Edits to a minibinder against a Paenibacillaceae leucine-rich repeat protein

The target was a leucine-rich repeat domain-containing protein from Paenibacillaceae, possibly a single domain of it.

Target sequence: MKKYLAGLLITFVICLGLPGQAYMEASNQQPLAFEDFKLEQAIKSLLNKNDDESLTKEDLESLTDVPLSGKEIKSLQGLEYAVNVTTLELDSNQIEDIKPLRKLTKLTDLSILRNQINDLSPLAGLV

Starting binder sequence: SKEQLERYKKFYEERIKKNPNDEDAKRLLKLVKELQEFEKKGIKVESEPPNDERVGETPFKIFIPK

Structure prediction before any mutation:
Amino acid sequence: MKKYLAGLLITFVICLGLPGQAYMEASNQQPLAFEDFKLEQAIKSLLNKNDDESLTKEDLESLTDVPLSGKEIKSLQGLEYAVNVTTLELDSNQIEDIKPLRKLTKLTDLSILRNQINDLSPLAGLV
Amino acid sequence: SKEQLERYKKFYEERIKKNPNDEDAKRLLKLVKELQEFEKKGIKVESEPPNDERVGETPFKIFIPK
Repeated sequence: MKKYLAGLLITFVICLGLPGQAYMEASNQQPLAFEDFKLEQAIKSLLNKNDDESLTKEDLESLTDVPLSGKEIKSLQGLEYAVNVTTLELDSNQIEDIKPLRKLTKLTDLSILRNQINDLSPLAGLV
Repeated sequence: SKEQLERYKKFYEERIKKNPNDEDAKRLLKLVKELQEFEKKGIKVESEPPNDERVGETPFKIFIPK
């Protein structure tokens, strides 16, 4: 059933004249999966979303100043979608891996005080 | 600053001399060396003063020029 629905949706999108764009916009509204519940909850709080609401790619793209200090965050997976972020405050968390930040080309202010960072090479492409 | 990073480099090197099994100091020394290379490319780094409470924590704030 899902195979036929997926195939039908692809065909339907193509036949409607704006096929890929319409479904790319719909997939932009799909719930994002977060590895770290604390990160997900902190972002929902910034956006005034309820616990039962999902974060979408559009939600992450709306972020520019992101205060996430002291949130017991261990993983930044999911922040790769915050492509417009300029200021990111991540002090006093338990972060080791900052690879999700590697393509945030608008980032200018990164505070990572009191974390467990093991590699800063993801920032090499931002300079 | 270059001076702050050089100070931290020496600080972590001394910790490793006193305790060769100080894995936090080894990790943090690696980060200082990466930041020294980034400063050559225009990244600015600010740091907290050395903190003798928790010695494995990152002391850096990073500014990326655009």

All structures and binding changes described here came from computational prediction, with no laboratory measurement.

The first variant made the binder edits Phe38Met and Glu57Leu. Phe38, in the second helix, had rested on target Leu120, Leu123 and Ala124, and the loop residue Glu57 on target Arg114. Predicted affinity was higher, and this became the parent sequence. Both new side chains kept the same partners, so the contacts did not explain the gain, though flexible methionine may have fitted the hydrophobic patch more comfortably.

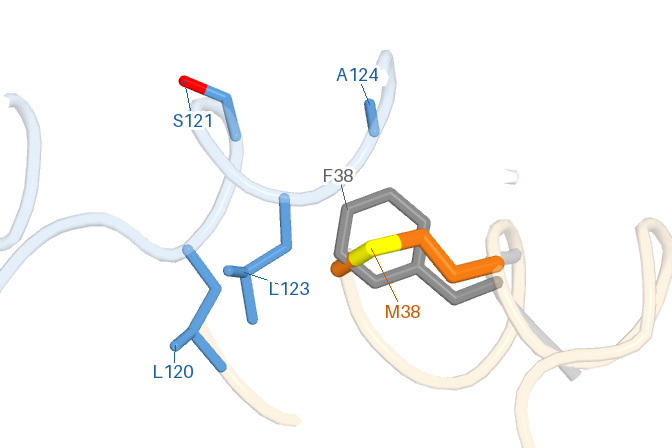
Phe38Met near target Leu120, Leu123 and Ala124, with the old side chain gray, the new one orange and target residues blue. In every panel, a dashed line is a polar contact in that particular model; the text counts only contacts that most of the models share.

Leu31Phe and Glu34Lys changed the same helix. Leu31 had lain along target Ile117 through Leu120, while Glu34 touched target Leu120 and hydrogen-bonded to its backbone, close to the like charge of target Asp119. The variant scored far below the parent sequence. Phe31 reached only Ile117 and Leu120, Lys34 scarcely met the target, and binder Lys30 lost its bonds to target Asn118 and Asp119. Removing the charge repulsion apparently could not offset the poorer fit.

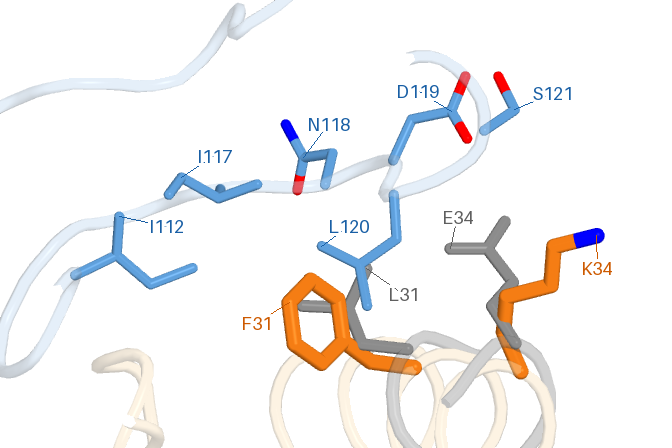
Leu31Phe and Glu34Lys beside target Ile117 through Ser121.

Arg27Asp, Ile43Ala and Ile62Phe were tried together. Helical Arg27 had touched target Gln116 and Asn118 and hydrogen-bonded to the Ile117 backbone. Loop residue Ile43 had met target Val127, and strand residue Ile62 had paired with the target's Leu110 backbone and touched its Leu123. These edits were expected to reduce affinity greatly. No reliable bound arrangement emerged, leaving the responsible edit unknown.

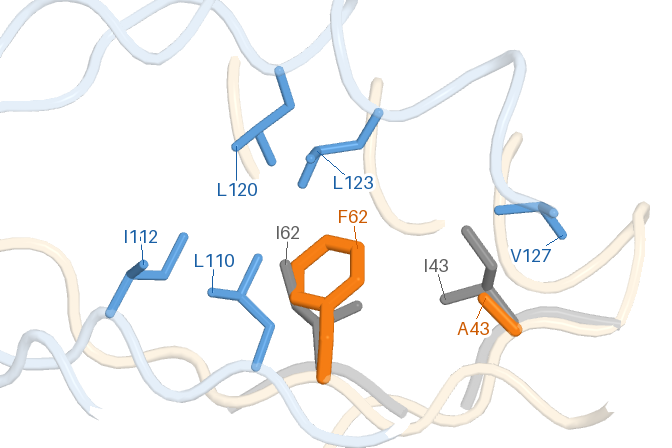
Ile62Phe and Ile43Ala with target Leu110, Ile112, Leu123 and Val127.

Another variant combined Leu31Ile and Glu34Met, facing the target's Ile117 to Leu120 stretch, with Leu57Phe, beside target Arg114. It was far inferior by the score. Phe57 added target Gln116, but Ile31 lost Ile117 and Asn118, and Met34 lay against Leu120 and Ser121 without the backbone hydrogen bond. Binder Lys30 again let go. The added hydrophobic contact seemed a poor exchange for these polar bonds.

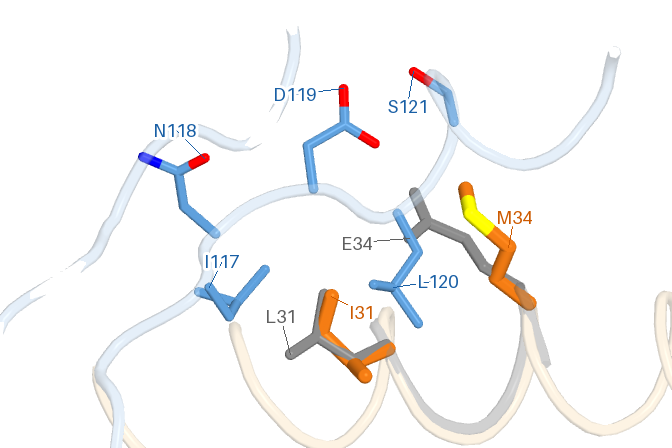
Leu31Ile and Glu34Met alongside target Ile117 through Ser121.

Arg27Gln and Lys41Phe replaced the arginine spanning target Gln116 to Asn118 and a helical lysine touching target Val127. The pair was predicted to diminish binding. Phe41 still met Val127, whereas Gln27 retained only Asn118, probably being too short to bond to the Ile117 backbone.

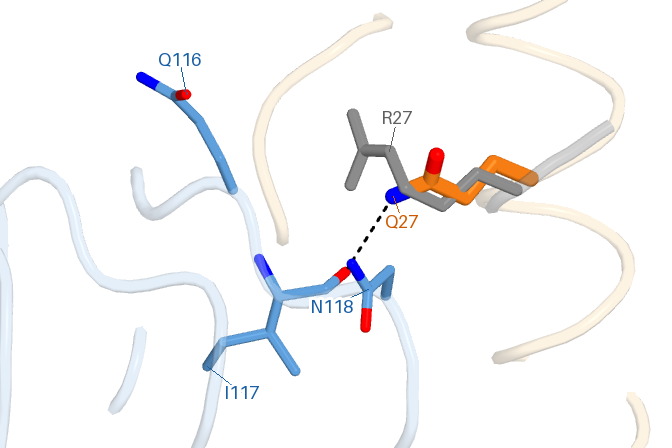
Arg27Gln near target Gln116, Ile117 and Asn118.

Glu34Leu and Leu57Arg altered the binder's contacts with target Leu120 and Arg114, respectively. Predicted affinity was lower. Arg57 formed hydrogen bonds to the target backbone at Asn93 and Arg114, but Leu34 could not bond to the Leu120 backbone, and binder Lys30 lost its links to target Asn118 and Asp119. Losses along the helix may have outweighed gains in the loop.

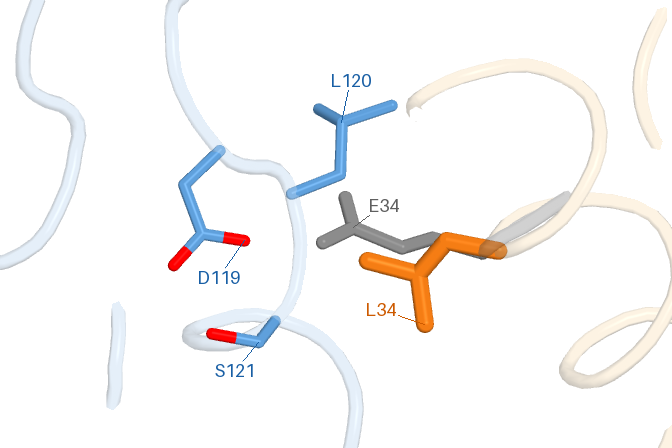
Glu34Leu next to target Asp119, Leu120 and Ser121.

Glu34Tyr, Leu35Arg and Ile64Glu followed. Glu34 and Leu35 had both contacted target Leu120, while Ile64, near the binder's end, had nestled against target Leu107, Thr108 and Leu126. The variant scored far below the parent sequence. Its placement on the target was too uncertain to read contacts, though putting charges at hydrophobic sites was a plausible cause.

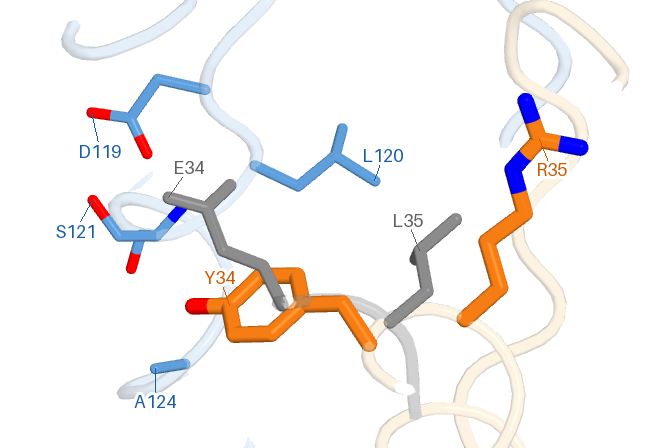
Glu34Tyr and Leu35Arg with target Asp119, Leu120, Ser121 and Ala124.

Glu34Tyr was also combined with Met38Val and Phe63Gln. Glu34 had bonded to the target's Leu120 backbone, Met38 had covered its Leu120, Leu123 and Ala124, and strand residue Phe63 had leaned on its Asp109. Binding was predicted to diminish sharply. Tyr34 lacked the hydrogen bond, Gln63 only grazed the target, and Val38 made no lasting contact, suggesting that valine was too short for the patch.

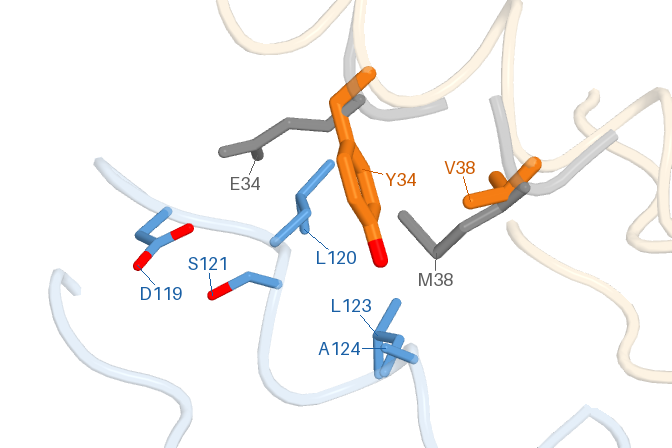
Glu34Tyr and Met38Val facing target Asp119, Leu120, Leu123 and Ala124.

Next came Arg27Lys, Glu48Leu and Pro59Glu. Arg27 had held target Gln116 to Asn118. Among the loop residues, Glu48 had touched target Leu113 and formed a salt bridge with target Arg114, while Pro59 only brushed Leu113. Predicted affinity was much lower. Lys27 had no stable partner, Leu48 gave up the salt bridge, and Glu59 added little. Positive charge alone seemed unable to replace arginine's broad, hydrogen-bonding tip.

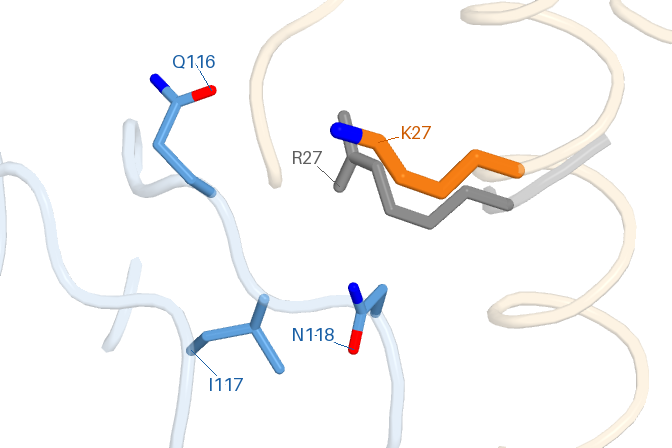
Arg27Lys beside target Gln116, Ile117 and Asn118.

Leu31Glu and Lys41Leu changed residues lying against target Ile117 through Leu120 and target Val127, respectively. The variant was inferior by the score. Leu41 kept its partner. Glu31 hydrogen-bonded to the Asp119 backbone but lost Ile117 and Asn118, so leucine's broader coverage probably mattered more than the new bond.

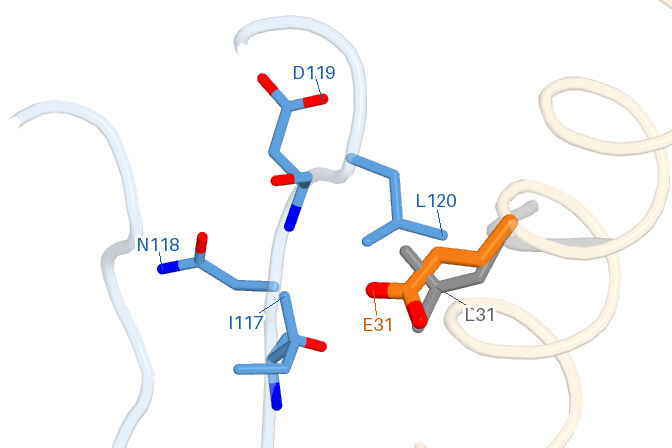
Leu31Glu near target Ile117, Asn118, Asp119 and Leu120.

Glu34Gln and Ile43Leu replaced the glutamate bonded to the target's Leu120 backbone and the isoleucine touching its Val127. The edits were expected to enhance affinity, and both entered the parent sequence. Gln34 kept the backbone bond and gained a hydrogen bond to target Asp119. Leu43 stayed on Val127, which binder Met38 now reached too, although binder Lys30 lost its salt bridge to Asp119. The neutral amide likely turned a repulsion into an attraction with little change in shape, but neither edit was tested alone.

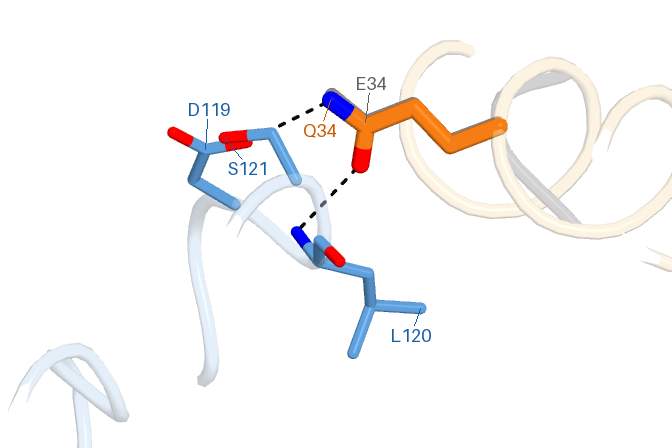
Glu34Gln with target Asp119, Leu120 and Ser121.

Lys17Ala in the first helix, Ser47Ala in the first strand and Pro50Ile in a loop changed residues with no persistent target contact. The variant scored above the parent sequence and replaced it. The new residues also stayed clear of the target, while binder Lys61 gained contact with target Leu113. The contacts explained little, and an effect on the binder's own fold was possible.

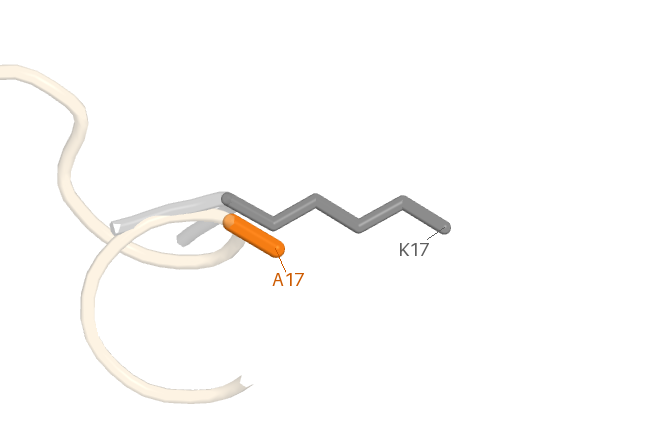
Lys17Ala, with no target residue near enough to be drawn.

Leu43Trp, Thr58Trp and Ile62Leu were then combined. Leu43 had touched target Val127, and loop residue Thr58 had hydrogen-bonded to the target backbone at Ile112, Arg114 and Asn115. Ile62 had lain against target Leu110, Ile112 and Leu123. Affinity was expected to be greatly reduced. Both tryptophans reached more hydrophobic residues, but position 58 lost the bonds made by its hydroxyl, Leu62 kept only Leu110, and binder Met38 lost target Ala124 and Val127. The large rings may have disturbed a close fit.

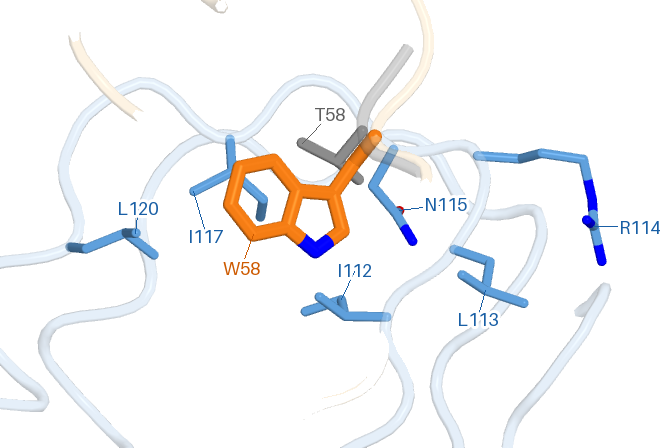
Thr58Trp among target Ile112, Arg114, Asn115, Ile117 and Leu120.

Lys30Glu and Lys61Arg changed a helical lysine bonded to the target's Asn118 backbone and a strand lysine touching its Ser111 and Leu113. Predicted affinity was essentially unchanged, and the edits were not kept. Glu30 fell out of contact, while Arg61 traded Leu113 for a salt bridge with target Asp109. The effects may have cancelled, or both been small.

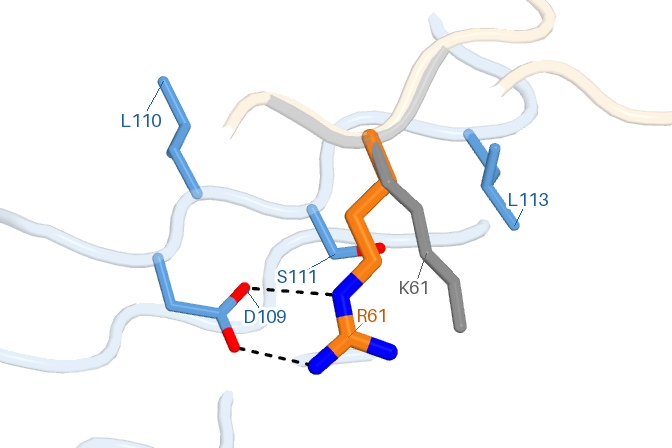
Lys61Arg near target Asp109, Ser111 and Leu113.

Arg27Gln returned with Glu48Asp, altering the binder's hold on target Gln116 to Asn118 and its salt bridge to target Arg114. The variant scored below the parent sequence. Gln27 again touched only Asn118, and Asp48 lost the salt bridge and barely reached target Leu113. Both replacements appeared too short.

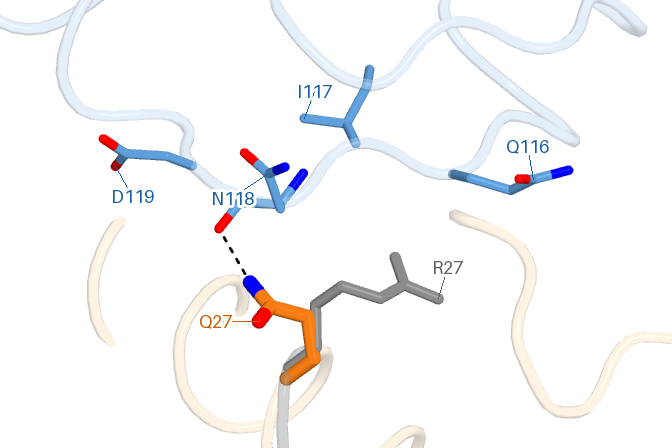
Arg27Gln alongside target Gln116 through Asp119.

Met38Leu and Phe63Tyr changed the residue covering target Leu120, Leu123, Ala124 and Val127 and the ring against target Asp109. The variant scored about level with the parent sequence and was not adopted. Leu38 kept Leu123 and Ala124, and Tyr63 stayed on Asp109, suggesting that both sites tolerated similar side chains.

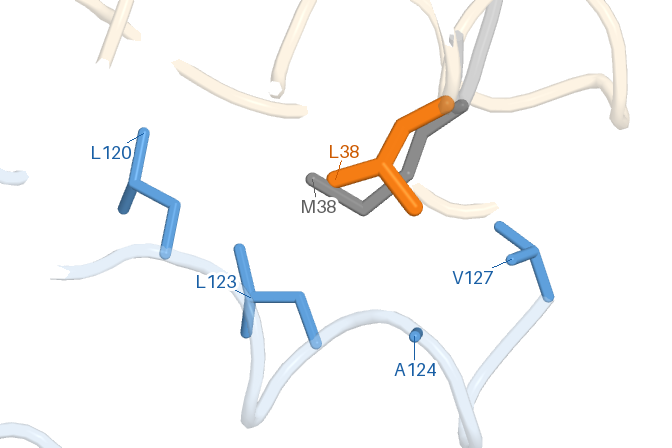
Met38Leu facing target Leu120, Leu123, Ala124 and Val127.

The best design carried Lys17Ala, Glu34Gln, Phe38Met, Ile43Leu, Ser47Ala, Pro50Ile and Glu57Leu. It was far superior to the starting binder by the score, and its interface was predicted with confidence.

Final binder sequence: SKEQLERYKKFYEERIAKNPNDEDAKRLLKLVKQLQEMEKKGLKVEAEPINDERVGLTPFKIFIPK

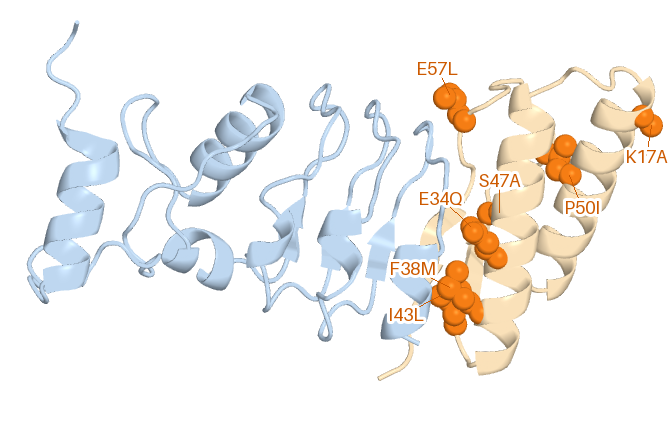
The final complex, with the target pale blue, the binder pale orange and side chains that differ from the start as orange spheres.

The predictions favored a binder that laid a helix along target Gln116 to Val127 and paired its backbone with the target's between Thr108 and Asn115. On the helix, they favored arginine at 27 to reach the Ile117 backbone, leucine at 31, and glutamine at 34 to bond with both Asp119 and the Leu120 backbone. The hydrophobic surface from target Leu120 to Val127 suited leucine at binder positions 35 and 43 and methionine or leucine at 38. Elsewhere, the best designs kept Glu48 to pair with target Arg114, Leu57 beside that arginine, the small, hydroxyl-bearing Thr58, isoleucines at 62 and 64, and an aromatic ring at 63.

Since edits always came in groups, the evidence on each position was indirect. The predictions weighed against variants that replaced Arg27, Leu31 or Glu48, lost the hydrogen bond from 34, shrank 38 to valine, put tryptophan at 43 and 58, or placed charges at 35 and 64.